User: How does a minibinder grip a site that combines a partly greasy helix, an exposed strand edge and scattered charges? The target is a bacterial DUF3303 domain-containing protein.

Target sequence: MLFAWTGTWRTDLSDEAIRGALARRATWQYPDGVNVIGEWWRPGVADPAIVSVFETDSYAPILEMSLVWGDVLRIHCTPAVTVEDGLVMGAQILQKMQG

Starting binder: SKEEFKEKLKQRLEDFLDYVAENGPKDPDNPDYFDFPVGDPDDPGYIQIPTEKPAIDKFLEDVKEVLKKYGIDPEDPEFEEIIDRIKELLESN

This is the structural model for those sequences.
């Protein structure tokens, strides 16, 4: 299943906390069972500062990632679909609305 | 650390239980998802779980998987009691 995971820097972080988080990311690895599609950082933007799109069959690595990073990031993680699958779903919704 | 992770996860499960108990099995502001809180309890982020029963059942099993990874008994009575109470509230619909 595909997920979109975003992190927003908390507004009250000290420079030391941010520097510590960057050092942590430099050595941190995604948990087993996660197939990362991509991770992007938005320099100079706090909300969201980090976007990660990945595949996994379990919420366990998502719980781990979110609890590990929750001290410095406000996290939102939701199931995601490709544009192709999203268009199929949208067509089905419109058909049900018509009858 | 393992003990810090355990306490964080336990607290977030208790927060989720309180959320379900207060709002019922379906959040009227977000009918497609349950919001499982993470991070700062005063300004939480969320893991969103589809409101369909197979998805929430899967999520509660996945909690046991992360417990195992951190060397915590997946049948730990403290966690099992919280999970069972969440299931009860969600099934009362």
């Amino acid at each position: 299943m595909l997920f979109a995971w975003t992190g927003t820097w908390r507004t009250d972080l000290s420079d030391e906390a941010i520097r510590g988080a960057l050092a942590r990311r430099a050595t941190w690895q995604y948990p087993d069972g996660v197939n990362v599609i991509g991770e992007w950082w938005r320099p100079g933007v706090a909300d969201p500062a980090i976007v990660s799109v990945f595949e996994t069959d379990s919420y366990a690595p998502i719980l781990e990632m979110s609890l590990v990073w929750g001290d410095v990031l406000r996290i939102h993680c939701t199931p995601a679909v490709t544009v192709e699958d999203g268009l199929v779903m949208g067509a089905q919704i419109l058909q049900k609305m018509q009858g | 650390s393992k003990e810090e992770f355990k306490e964080k996860l336990k607290q977030r499960l208790e927060d989720f239980l309180d959320y379900v108990a207060e709002n019922g099995p379906k959040d009227p502001d977000n009918p497609d998802y349950f919001d499982f809180p993470v991070g700062d309890p005063d300004d939480p982020g969320y893991i969103q779980i589809p409101t369909e029963k197979p998805a929430i059942d899967k999520f509660l099993e996945d909690v046991k998987e992360v417990l195992k990874k951190y060397g915590i008994d997946p049948e730990d009575p403290e966690f099992e009691e919280i999970i069972d109470r969440i299931k009860e509230l969600l099934e009362s619909n």

Expert: The starting design pairs its second strand with target I75 and C77, packs against the helix spanning target Y59 to L67, and offers acidic loop residues to target R10 and R74. All structures and binding effects here are computed, not measured. Each candidate carries swaps in the binder and is compared with the parent, the best design so far.

User: Loop residue G39 grazes target G70, D40 forms a salt bridge with target R10, and strand residue I47 packs on target Y59, I62, L63 and S66. What's the verdict on G39P+D40E+I47L?

Expert: Unfavourable, with much weaker predicted binding. P39 packs on target G70, E40 loses the bridge, and L47 trades target L63 and S66 for C77. Binder Q48 and E65 also lose hydrogen bonds, so blame is hard to assign.

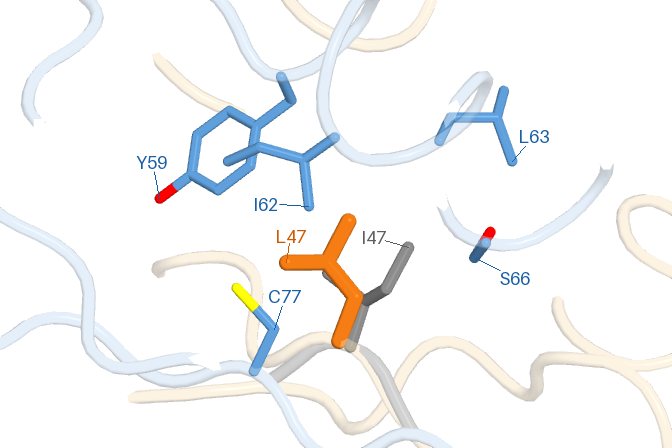
I47L near target Y59, I62, L63, S66 and C77, with the old side chain gray, the new orange and target residues blue. These views use one predicted model apiece and draw its polar contacts as dashes; some don't hold up in repeat predictions, and the text doesn't count them.

User: F5, in the first helix, touches target E64 and L67, loop residue V38 touches target S66, and strand residue I49 touches target Y59. Gain, loss or no change from F5L+V38H+I49K?

Expert: A large predicted loss, with no reliable docking arrangement. Polar groups may fit poorly where hydrocarbon was packed.

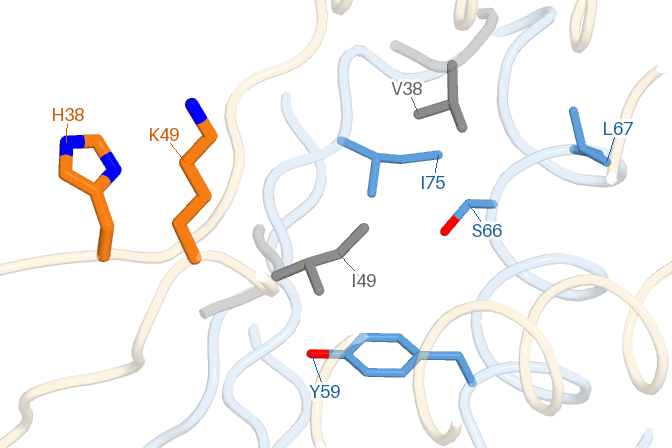
V38H and I49K laid onto the parent's pose, near target Y59, S66, L67 and I75.

User: K8 brushes target L67, Q48 hydrogen-bonds to target Y59, C77 and T78, and V66, in the second helix, touches target A60. What happens to binding with K8R+Q48V+V66F?

Expert: It is predicted to stay put. R8 makes no lasting contact, V48 keeps only the backbone bond to target C77 while packing on T78 and P79, and F66 extends to target L63, E64 and L67. Added packing may offset lost hydrogen bonds.

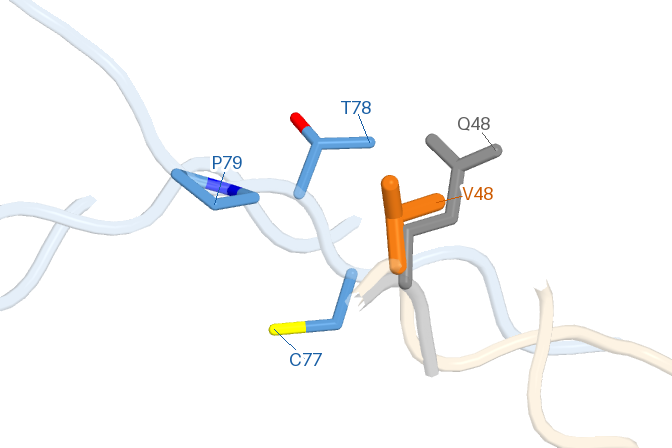
Q48V beside target C77, T78 and P79.

User: Loop residue P41 and helix residue A55 have no lasting contacts, and V66 touches target A60. Is binding better after P41D+A55K+V66L, or not?

Expert: Better, the prediction says, and this becomes the parent. D41 stays free, K55 grazes target M1, and L66 covers target A60, L63 and E64. Leucine plausibly fills the space between the helices, though binder D43 also gains hydrogen bonds to target T11.

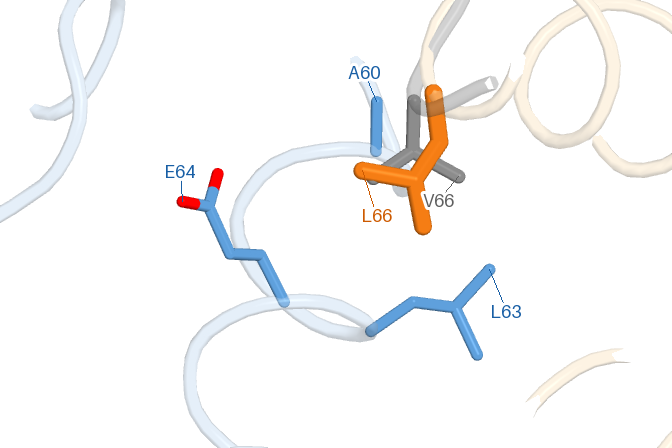
V66L against target A60, L63 and E64.

User: K8 now packs on target L67 and bonds to its backbone, K58 bonds to target D57's backbone, and L66 covers target A60, L63 and E64. Is it true that K8R+K58Y+L66V would leave binding unaffected?

Expert: No, predicted binding drops sharply. R8 keeps its bond, Y58 loses touch, and V66 no longer reaches target E64. Thinner contact along the binder's second helix may be responsible.

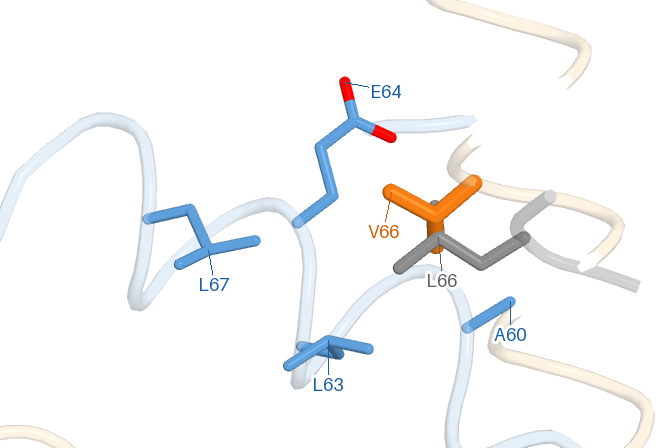
L66V near target A60, L63, E64 and L67.

User: Strand residue F36 packs on target L63, loop residue G45 skims target R74 to H76, and helix residue F59 packs on target Y59 and L63. What's the verdict on F36D+G45E+F59I?

Expert: Strongly unfavourable in the model, which finds no convincing pose. Removing both rings from target L63 and putting a charge nearby could undo the hydrophobic core.

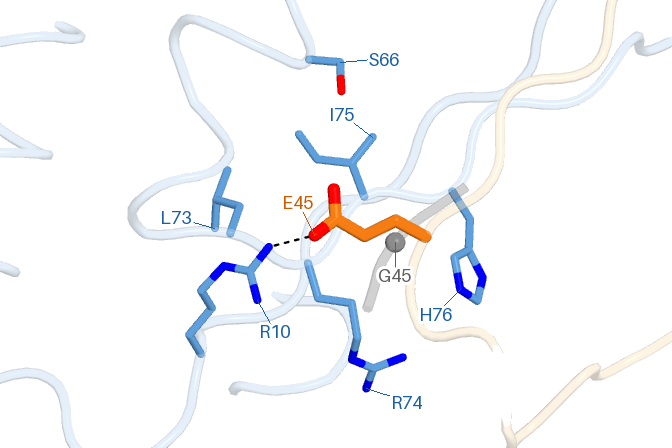
G45E near target R10, S66 and L73 to H76.

User: Y46 pairs with the backbone of target I75 and C77 and packs on H76, P50 grazes target Y59 and P79, and L66 covers target A60, L63 and E64. Gain, loss or no change from Y46V+P50F+L66N?

Expert: A large computed loss. V46 keeps only target I75, F50 packs on target P79, and N66 hydrogen-bonds to target E64 but abandons A60 and L63. Both strand pairing and helix packing appear to suffer.

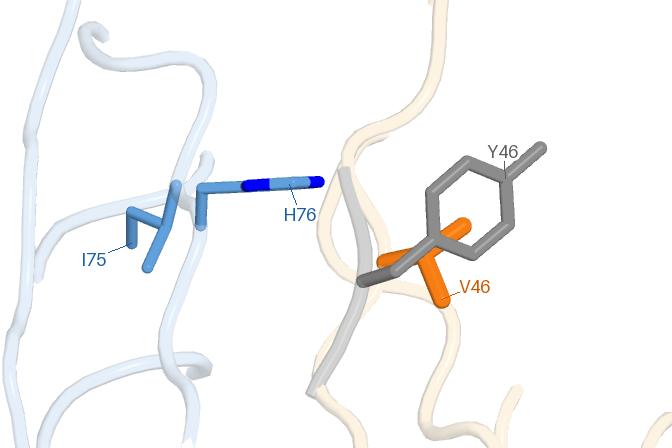
Y46V beside target I75 and H76.

User: K8 packs on target L67 and bonds to its backbone. What happens to binding with K8R alone?

Expert: It likely stays put in the model. Arginine, also long and positive, keeps the bond. That points to K58Y, L66V or both as the trouble in K8R+K58Y+L66V.

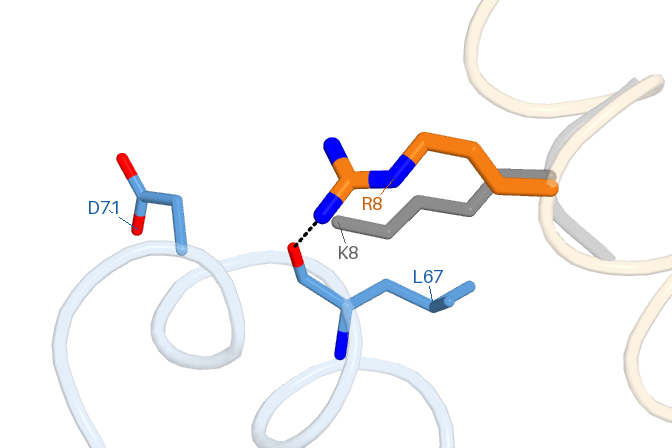
K8R near target L67 and D71.

User: Loop residue D43 bridges to target R10 and bonds to T11. In the second helix, E65 bonds to target S58 and K69 bridges to target E64. Is binding better after D43S+E65L+K69R, or not?

Expert: Not better; it is predicted to be worse. S43 and L65 keep only packing, and R69 turns to target D32's backbone. Losing these polar pairings together probably costs grip.

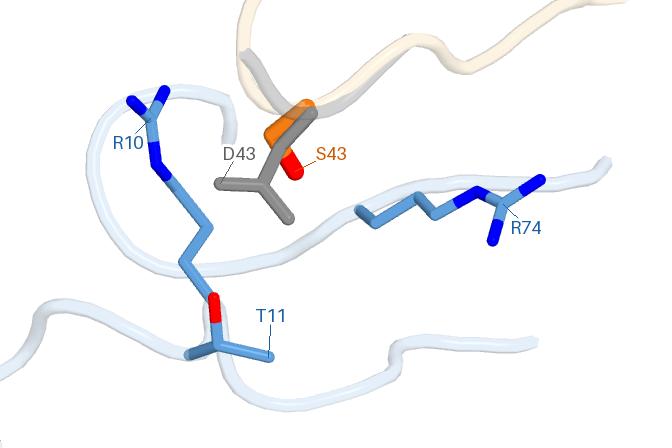
D43S near target R10, T11 and R74.

User: Helix residue D62 hydrogen-bonds to target S58 and the backbone of Y59. Is it true that D62F would leave binding unaffected?

Expert: No, binding is expected to drop. F62 packs on target S58, Y59 and A60 but cannot accept those bonds. Aspartate probably suits the start of the target helix, where backbone NH groups need partners.

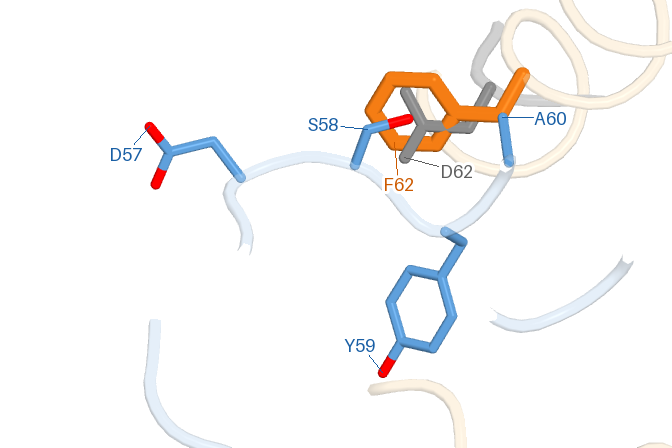
D62F beside target D57 to A60.

User: Helix residue L9 touches target L67, loop residue P44 skims target R74 and H76, and F59 packs on target Y59 and L63. What's the verdict on L9F+P44E+F59D?

Expert: Unfavourable, with weaker predicted binding and a shifted pose. F9 adds target L63 and E44 bridges to target R74, but D59 loses target L63. A charge in that greasy patch is a plausible cause.

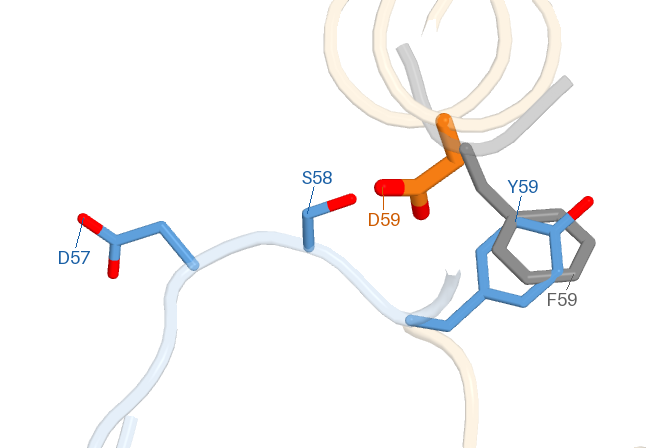
F59D near target D57, S58 and Y59, with the old binder laid onto the new pose.

User: Y33, on the first strand, packs on target P79. Gain, loss or no change from Y33G?

Expert: A predicted loss. G33 has no lasting contact. Aromatic rings stack well on proline, and glycine may also loosen the strand.

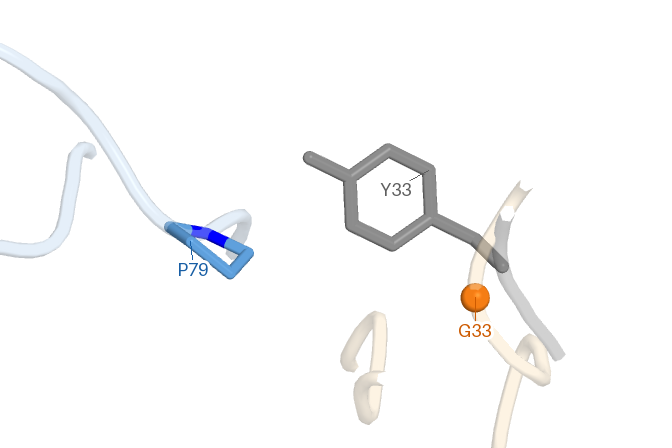
Y33G beside target P79.

User: Helix residue R12 grazes target L67, Y33 packs on target P79, and I47 on target Y59, I62 and L63. What happens to binding with R12Y+Y33F+I47T?

Expert: Predicted binding falls steeply. Y12 reaches target L63 and F33 touches target M1 and P79, but T47 only brushes target I62 and C77. Threonine may be too small and polar for this central spot.

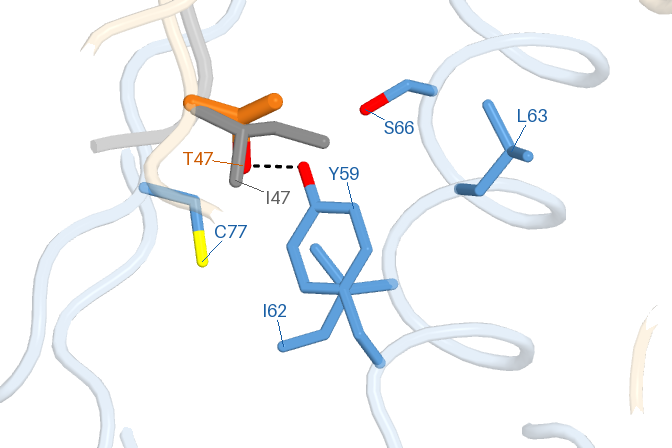
I47T among target Y59, I62, L63, S66 and C77.

User: G39 has no lasting contact, I49 packs on target Y59, and helix residue Y70 hydrogen-bonds to target E64. Is binding better after G39D+I49V+Y70M, or not?

Expert: Better, yes, as modelled, making this the parent. D39 bridges to target R10, while V49 barely reaches target Y59 and M70 lets go. The new bridge may help, but binder D40 and D43 lose theirs, so the contacts leave the gain largely unexplained.

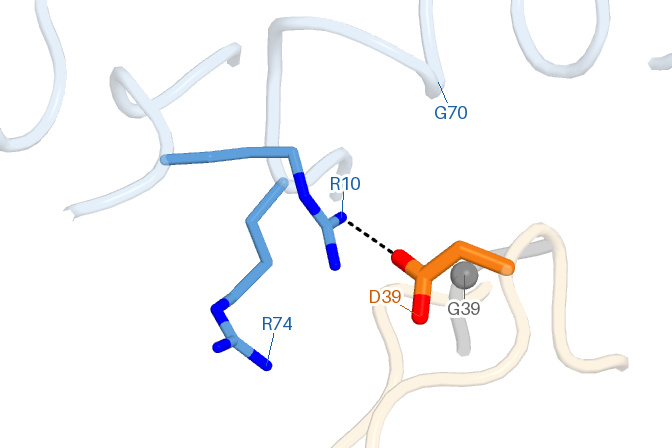
G39D near target R10, G70 and R74.

User: D41 now bridges to target R74. Is it true that D41E would leave binding unaffected?

Expert: Yes, essentially unaffected in the prediction. E41 bridges to target R10 instead, apparently an even trade.

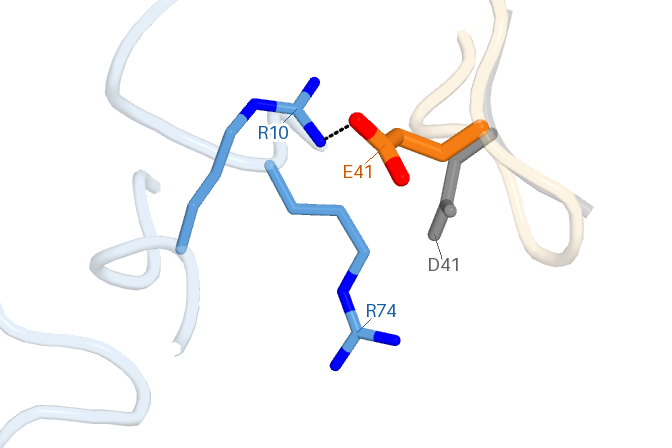
D41E near target R10 and R74.

User: In this parent, K8 just brushes target L67. What's the verdict on K8S?

Expert: Very unfavourable in the model, with no dependable pose. So faint a contact doesn't explain that; perhaps serine destabilizes the binder's first helix.

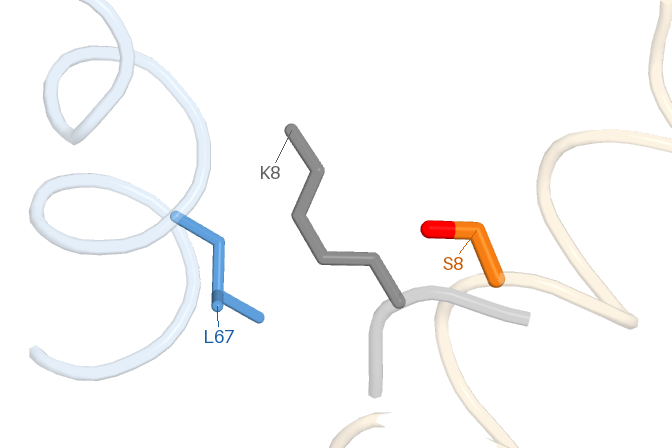
K8S laid onto the parent's pose, near target L67.

User: K58 bonds to target D57's backbone. Gain, loss or no change from K58H?

Expert: No predicted change. H58 only grazes target D57, suggesting that the bond is dispensable.

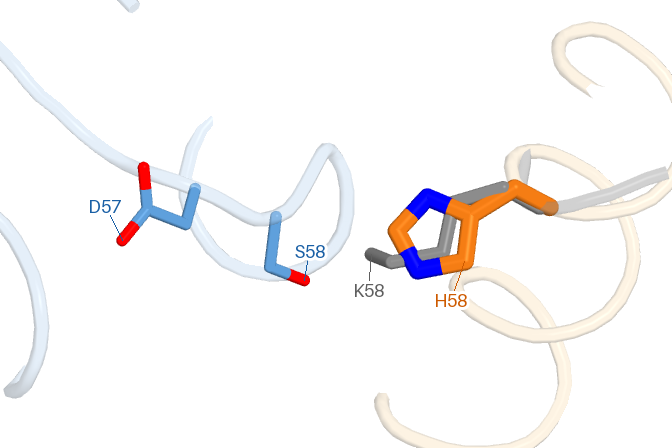
K58H near target D57 and S58.

User: D41 bridges to target R74, I47 packs on target Y59, I62 and L63, and Q48 contacts target Y59, C77 and T78. What happens to binding with D41Y+I47L+Q48W?

Expert: It is expected to hold steady. Y41 hydrogen-bonds to target R10, L47 trades target L63 for C77, and W48 keeps the strand pairing while covering target T78 and P79. Leucine seems tolerable at 47, at least in this company.

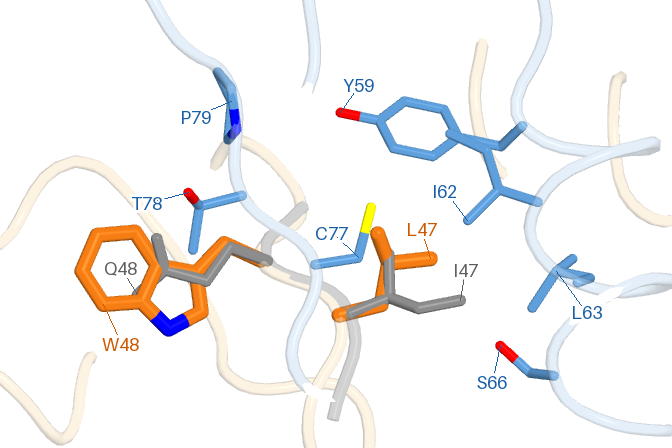
I47L and Q48W near target Y59, I62, L63, S66 and C77 to P79.

User: P44 skims target R74 and H76. Is binding better after P44E alone, or not?

Expert: Better, by the prediction, and it is kept. E44 bridges to target R74, and its backbone bonds to target H76. Glutamate brings a complementary charge and a backbone NH that proline lacks. The other swaps in L9F+P44E+F59D probably masked this benefit.

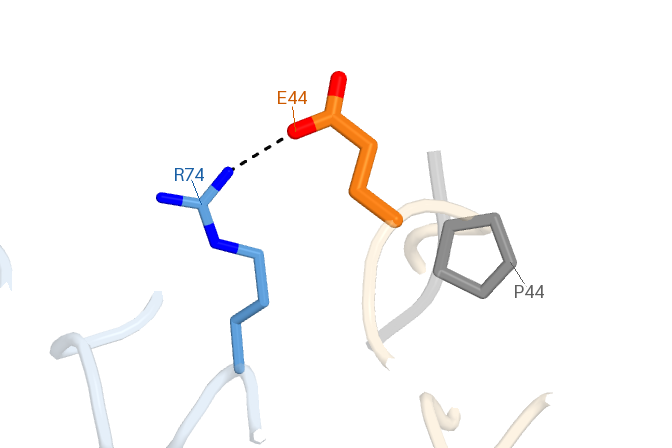
P44E beside target R74.

User: Which design comes out best, and what does this target want?

Expert: The best carries G39D+P41D+P44E+I49V+A55K+V66L+Y70M and is predicted to bind far better than the start, with a confidently modelled interface.

Final binder: SKEEFKEKLKQRLEDFLDYVAENGPKDPDNPDYFDFPVDDDDDEGYIQVPTEKPKIDKFLEDVKELLKKMGIDPEDPEFEEIIDRIKELLESN

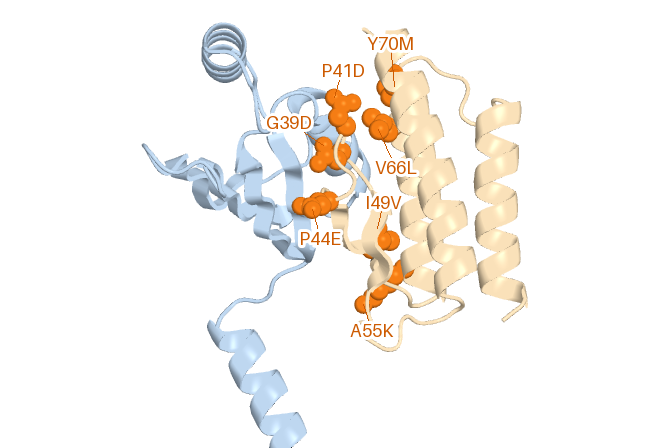
The final complex, target pale blue and binder pale orange, with changed side chains as orange spheres.

The predictions favor backbone pairing of binder Y46 and Q48 with target I75 and C77, beside a hydrophobic core of binder F36, I47, F59 and L66 around target Y59, A60 and L63. They also favor a ring at binder 33 against target P79, aspartate at 62 by target S58, and an acidic loop facing target R10 and R74, with E44 the best-supported addition.

Binder positions 41 and 48 look flexible, and 58 accepts histidine. The predictions argue against glycine at 33, phenylalanine at 62 and serine at 8, where lysine or arginine serves. Less certainly, since those swaps come in groups, they disfavor small polar or charged side chains in the core and removing the polar pairings of binder 43, 65 and 69 together.